# A helical minibinder against a Maridesulfovibrio phage tail protein

The target was a phage tail protein from Maridesulfovibrio, possibly just one domain of it. The site was a patch of strands and neighboring loops near its N-terminus in the fold, and the binder was a 63-residue miniprotein that met it with two helices.

Target sequence: MQVGSFGTIVFSCSDKEVMTFKDLSRTRTAEFAEHPVLEKKSRLQFTGVSLEEISFSVLLMAGLTDPEDRAIGFWTAQESGEPRNLILGGRNYGKFVVTNITEGHKHNGPDGKPLCIELELSLKEYN

Starting binder: SDEEIAAFEEDLRVFQSLFRTNARKARASRGNRFDHRMYLNAIRMLRVAISDTQRAIRELRAQ

Computed backbone of the complex, before any changes:
């Protein structure tokens, strides 16, 4: 089982042993300035790296807490803009903020509540 | 950095508190199969989150 946390919100993709963080994407850009040089190729100057952006999908399934309550935790974090620690599969990624959330409901129970909520999350490094 | 470590130490305190709470609820819910399983699963996930947070603290202190 692979477990992640965002601040104090704990999650996993499923109770299964198979891959837990589908479509993990990490992006960081090195920034350079290009300087013309008379009658020669331009000179490249390293100016830094961008803040990291991370995107991934999680499944919130019944069996820990109500999936809706955990999903609210992510929405609340987005509204507050509060940076929180991100750990995915045991790896510490540092502090991130939530920039985008897409919530989908899978399989509703007899009471109409979702048994499974999928979140597509976009996070940006906070420094 | 010390600020990063302090943030993880706060998360760790919360996870440990949640662990104790869910352990109590697991014991209290033995008569309700769905609730009991829910609290046991929470404990499993919290053990992993605690372990991962402790590792993050150790690695930051070693830098």
């Amino acid at each position: 089982m692979q477990v992640g946390s965002f601040g104090t919100i704990v999650f996993s993709c499923s109770d299964k042993e198979v891959m837990t963080f589908k479509d993990l994407s990490r992006t960081r850009t090195a920034e350079f300035a290009e300087h013309p040089v008379l009658e020669k190729k331009s000179r490249l100057q390293f100016t830094g790296v961008s803040l990291e952006e991370i995107s991934f999908s999680v499944l919130l399934m019944a069996g820990l807490t109500d999936p809706e309550d955990r999903a609210i935790g992510f929405w609340t974090a987005q509204e507050s803009g509060e940076p929180r620690n991100l750990i995915l599969g045991g790896r510490n990624y540092g502090k991130f903020v939530v920039t985008n959330i897409t919530e989908g409901h899978k399989h509703n129970g007899p009471d109409g509540k979702p048994l499974c909520i999928e979140l597509e999350l976009s996070l940006k490094e906070y420094n | 950095s010390d600020e990063e470590i302090a943030a993880f130490e706060e998360d760790l305190r919360v996870f440990q508190s949640l662990f104790r709470t869910n352990a109590r609820k697991a014991r209290a819910s033995r008569g309700n199969r769905f609730d009991h399983r829910m609290y046991l699963n929470a404990i499993r996930m919290l053990r992993v989150a605690i372990s991962d947070t402790q590792r993050a603290i150790r690695e930051l202190r070693a830098q």

All complexes here were modelled, and all outcomes were predictions drawn from those models, not measurements. Each variant was built on the current lead, initially the starting binder, and compared with it.

## The strand face and the T8 loop

With F8Y, predicted binding came out far weaker than for the current lead. The binder's F8, on helix 1, had rested against the target's N85, I87 and N92, but the variant found no reliable pose. Tyrosine only adds a hydroxyl, so there may have been little room at the ring's tip.

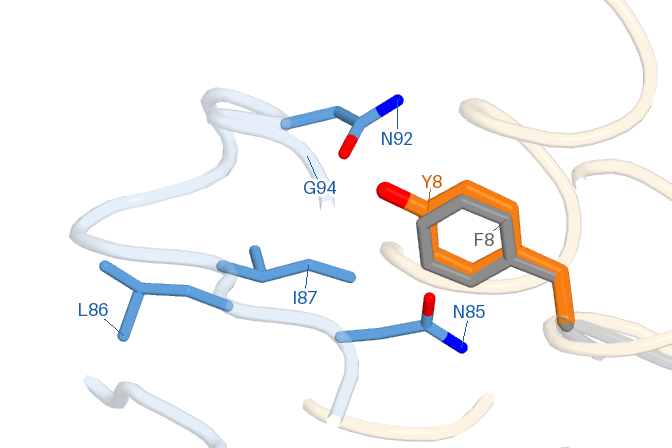
F8Y overlaid on the lead's pose near target N85, I87 and N92, with the old side chain gray, the new one orange and target residues blue. Here and below, any dashes link polar atoms that lie close in one sampled model; some don't hold up in repeat predictions, and the text doesn't count them.

When A49G and T53S were made on helix 2, expected binding was much poorer. A49 had sat against target V10, while T53 only grazed target I87. Both substitutions remove a methyl group, and glycine also destabilizes helices, so either could have contributed to the uncertain placement.

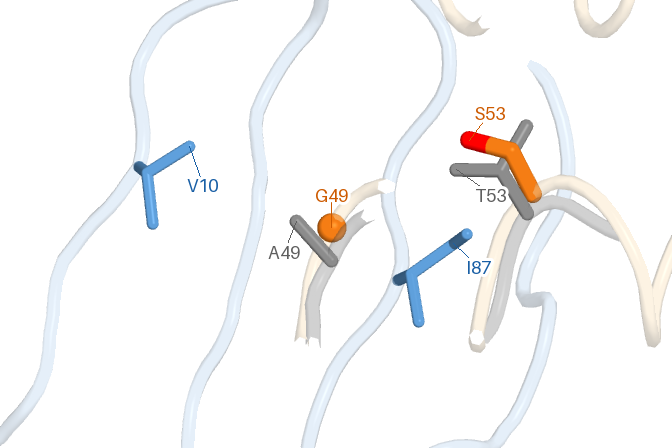
A49G and T53S overlaid on the lead's pose, with target V10 and I87.

After D11T, the modelled binder held on far more loosely. D11, on helix 1, had lain against the target's G7 and T8 and hydrogen-bonded to its N85. No dependable complex emerged, perhaps because uncharged, β-branched threonine fitted that polar spot poorly.

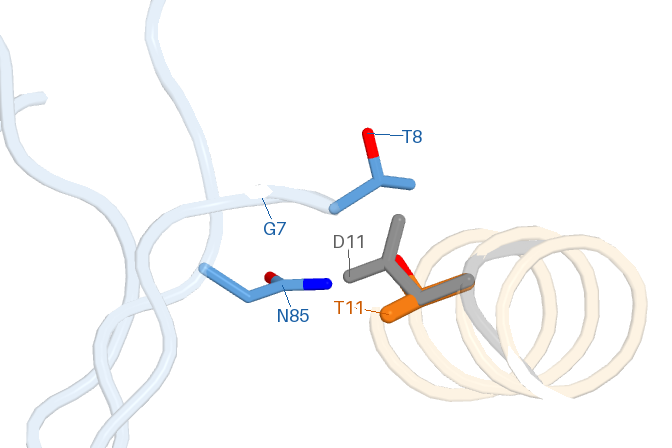
D11T overlaid on the lead's pose, with target G7, T8 and N85.

## Helix 2, from the target's M1 to its N92

R44M with A56L meant a large predicted loss in complex formation. R44 had leaned on the target's M1, and A56 on its N92. The pair removed a charge and added bulk, and I couldn't assign the unsettled pose to either alone.

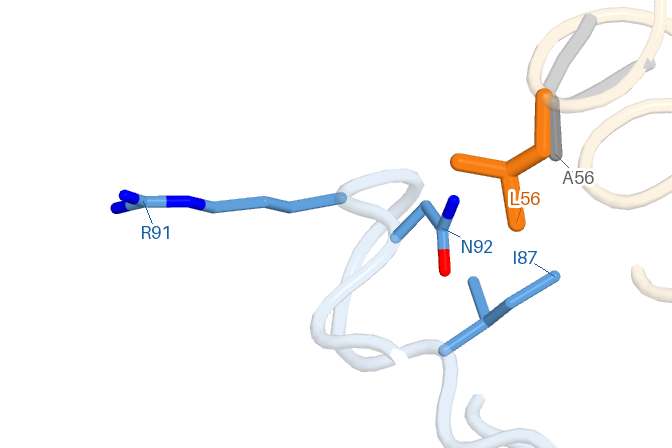
A56L overlaid on the lead's pose, with target I87, R91 and N92.

Once the binder took on R44H, its predicted engagement was badly impaired, with no trustworthy pose. Histidine is shorter and mostly neutral, so it may have lacked the reach that let arginine lie along target M1.

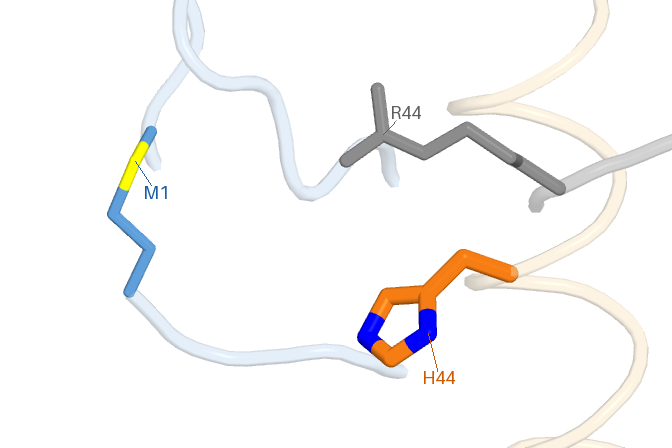
R44H beside target M1.

With N41L, computed binding came out much weaker. The binder's N41 had no consistent contact with the target, and the leucine variant could not be placed reliably. The contacts didn't explain this result.

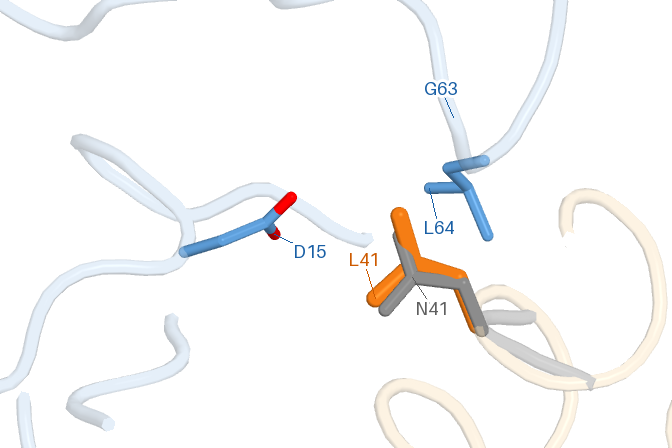
N41L overlaid on the lead's pose, with target D15, G63 and L64.

When R44K and L46M were combined, binding was expected to be far poorer. R44 had contacted target M1, and L46 had just brushed target V10. Both swaps look conservative, yet the pose became uncertain. Keeping a positive charge at position 44 was not enough, at least alongside L46M.

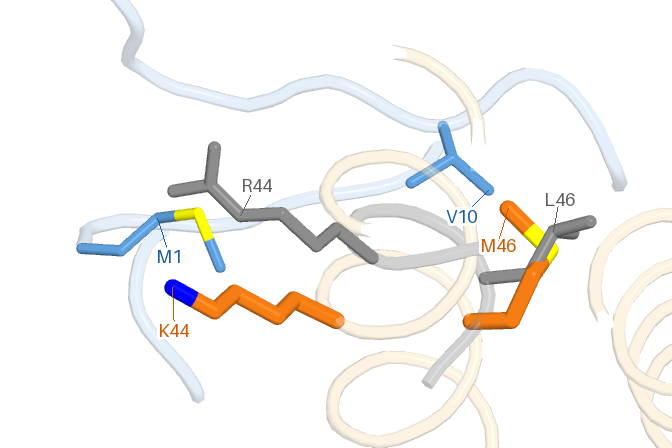
R44K and L46M, with target M1 and V10.

After M45F plus A49G, the binder was predicted to grip much more loosely and had no clear placement. M45 had nestled among the target's M1, V10, F11 and L64, with A49 also on V10. A rigid ring might not follow that surface as methionine does, but glycine at 49 could also have been responsible.

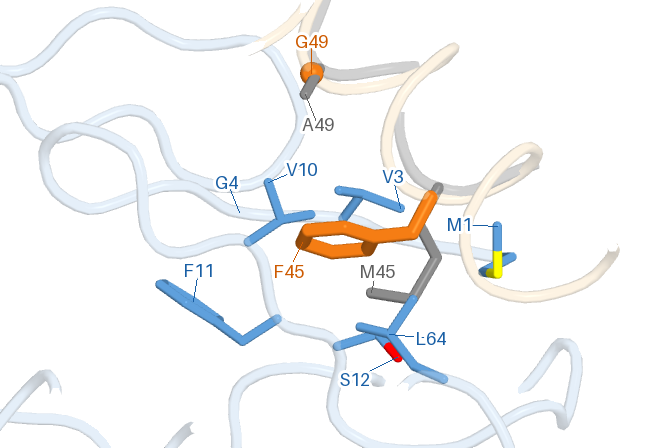
M45F and A49G overlaid on the lead's pose, with target M1, V3, V10, F11, S12 and L64.

A56K brought a large loss in modelled complex formation, leaving no credible pose. The binder's alanine had sat against target N92. Together with the earlier leucine variant, this suggested limited room for a long side chain.

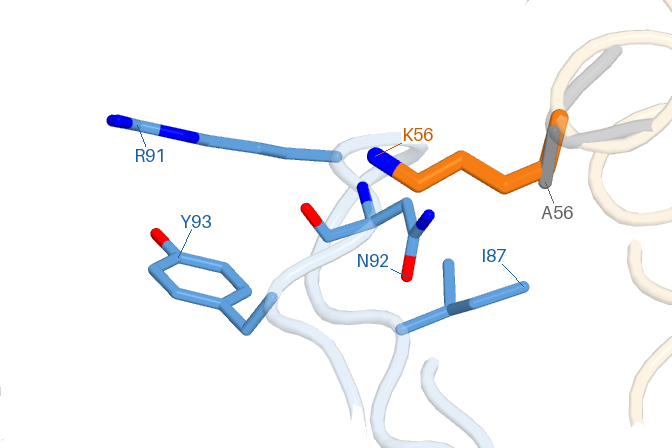
A56K overlaid on the lead's pose, with target I87, R91, N92 and Y93.

When the binder took on D52T, its expected engagement was severely impaired and its position uncertain. D52 had touched the target's I87 and G90. A carboxylate can accept hydrogen bonds from exposed loop backbone, which threonine may have done less well.

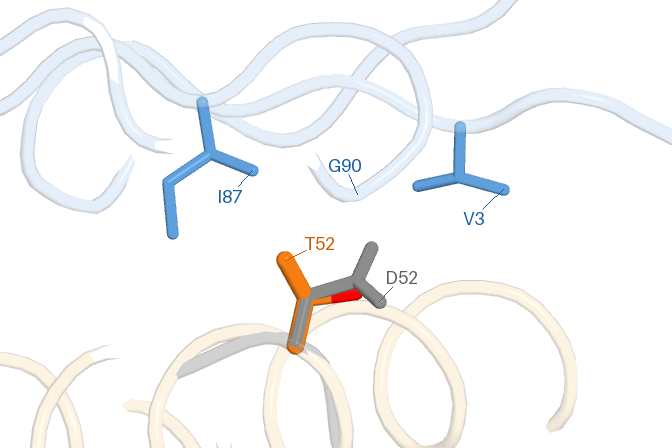
D52T overlaid on the lead's pose, with target V3, I87 and G90.

With L46Y, predicted binding came out far weaker, without a convincing pose. L46 had only skimmed target V10, so lost contact explained little. The larger ring might have disturbed the binder's own packing. The starting binder remained the current lead.

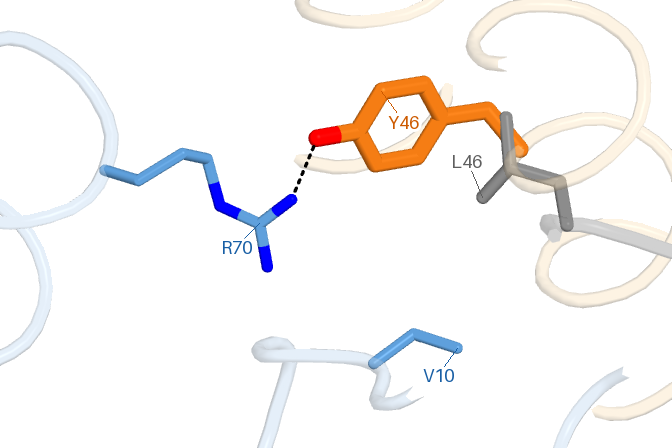
L46Y, with target V10 and R70.

## Helix 1 and its neighbors, from the target's V10 to its N85

When F15Q was made, binding was expected to be much poorer. The binder's F15 had covered the target's T8 and V10, whereas the glutamine variant never settled reliably. A flexible amide probably made a poor substitute for a ring against those small, branched side chains.

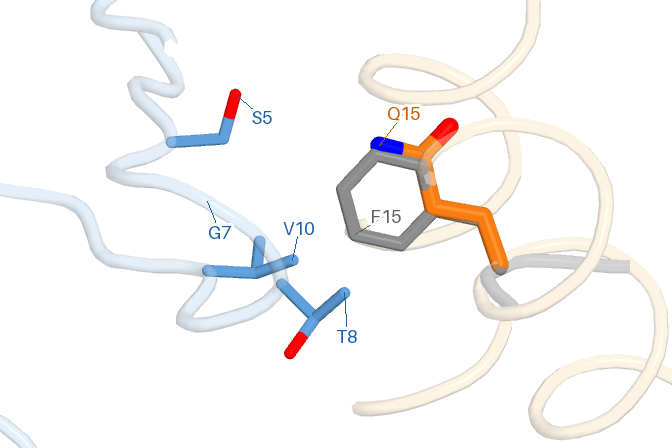
F15Q overlaid on the lead's pose, with target S5, G7, T8 and V10.

After F8L, the modelled binder held on more tightly, and this variant became the current lead. Phenylalanine had touched the target's N85, I87 and N92, while leucine kept only N85. The binder's D52 also lost its contact with I87. The contacts alone therefore didn't explain the gain, though a smaller nonpolar group may have let the helix seat more comfortably.

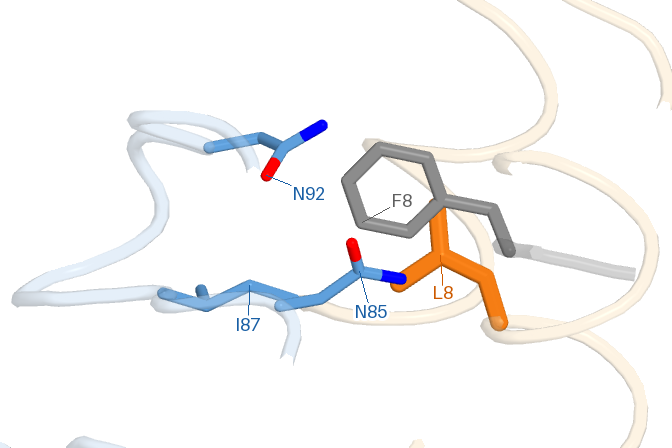
F8L, with target N85, I87 and N92.

L8I with T53I meant a large predicted loss in complex formation, so L8 and T53 stayed. L8 had rested on target N85, and T53 had only grazed target I87. Branching close to the backbone at 8 or extra bulk at 53 could each account for the unreliable pose.

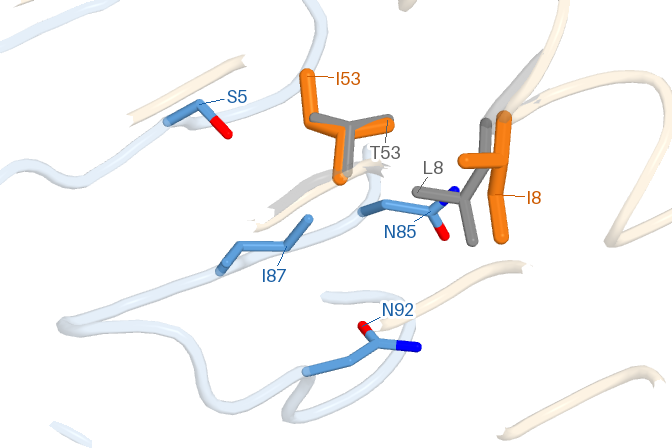
L8I and T53I overlaid on the lead's pose, with target S5, N85, I87 and N92.

When the binder took on F15H and V48I, its predicted engagement was enhanced, and both joined L8 in the current lead. F15 had by then been touching the target's S5, T8 and V10, and histidine retained T8 and V10. I48 lay against target V3, as valine had. Elsewhere, the binder's E4 gained contact with N85 and its D11 lost contact with T8.

Unlike glutamine, histidine kept a flat ring at 15, and isoleucine may have covered V3 more fully. Neither was tested alone, so the credit belonged to the pair.

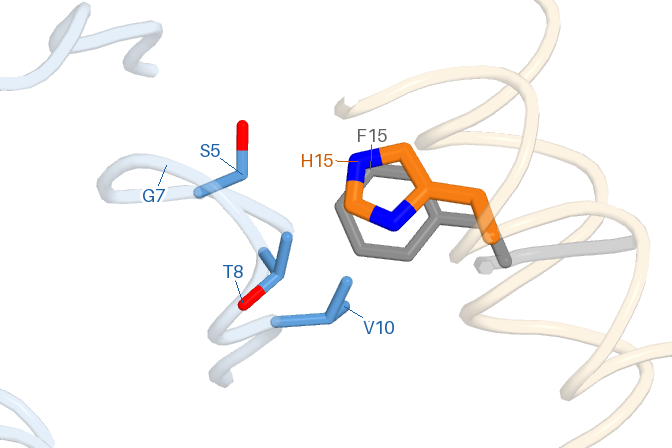
F15H, with target S5, G7, T8 and V10.

With D11Y and V14Y, computed binding came out far weaker than for the current lead. The binder's D11 had sat against target G7, and its V14 against target T8. Large rings on successive helical turns plausibly crowded that loop, and no firm pose emerged.

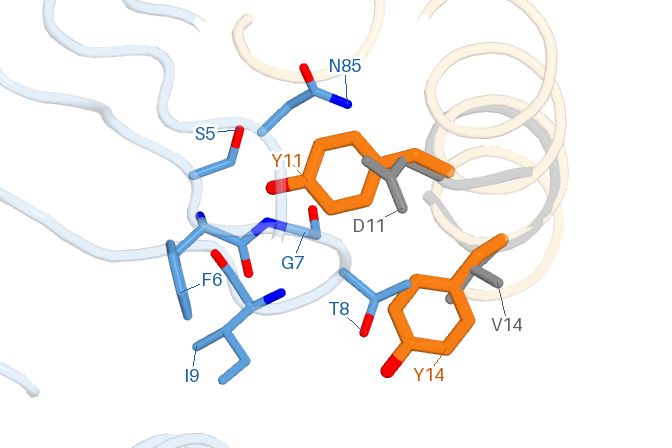
D11Y and V14Y overlaid on the lead's pose, with target S5, G7, T8, I9 and N85.

When L8N was made, expected binding was much poorer and the placement uncertain. Leucine had lain against target N85. Asparagine has a similar shape but is polar and less comfortable in a helix, which suggested that modest size alone was insufficient.

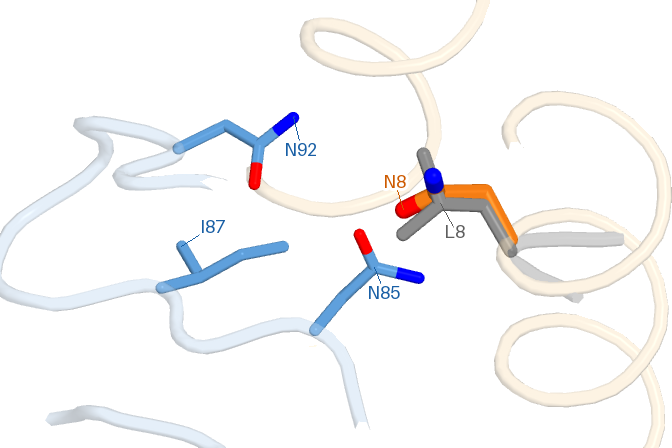
L8N overlaid on the lead's pose, with target N85, I87 and N92.

## The whole interface

The best design carried F8L, F15H and V48I. It was predicted to bind far better than the starting binder, with a confidently modelled interface.

Final binder: SDEEIAALEEDLRVHQSLFRTNARKARASRGNRFDHRMYLNAIRMLRIAISDTQRAIRELRAQ

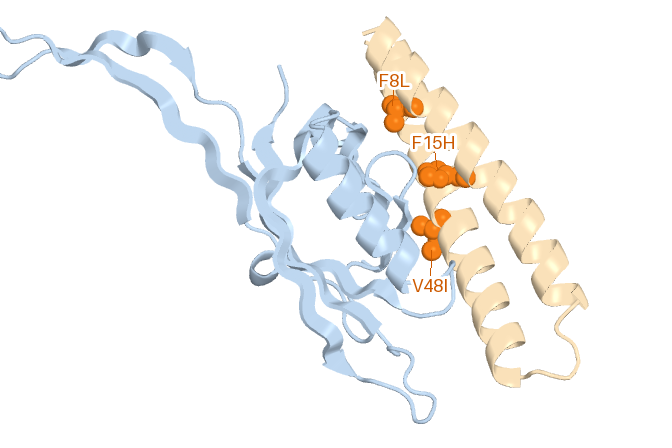
The final complex, with the target pale blue, the binder pale orange and side chains that differ from the start as orange spheres.

On helix 1, the predictions favored a medium-sized nonpolar leucine at 8 against target N85, and a ring at 15 over target T8 and V10. The compact D11 and V14 lined the target's G7–T8 loop, while E4 touched target N85 and hydrogen-bonded to target N92.

On helix 2, the favored design placed flexible M45 across the target's V3, V10, F11 and S12, with I48 on V3 and small A49 on V10. L46 and A42 met target L64, and M38 met target A62 and G63, although positions 38 and 42 were never varied. D52 hydrogen-bonded to the backbone of target G90, and little A56 fitted against target N92. The predictions also favored keeping N41 and R44, though neither made a steady contact in the final model.

The single substitutions argued against tyrosine or asparagine at 8, threonine at 11 or 52, glutamine at 15, tyrosine at 46 and lysine at 56. Glycine at 49, phenylalanine at 45 and tyrosines at 11 and 14 were disfavored only in pairs, so those warnings were less certain. Overall, the predictions favored modest, well-fitted side chains over the target's nonpolar patch, with acidic residues along its polar rim.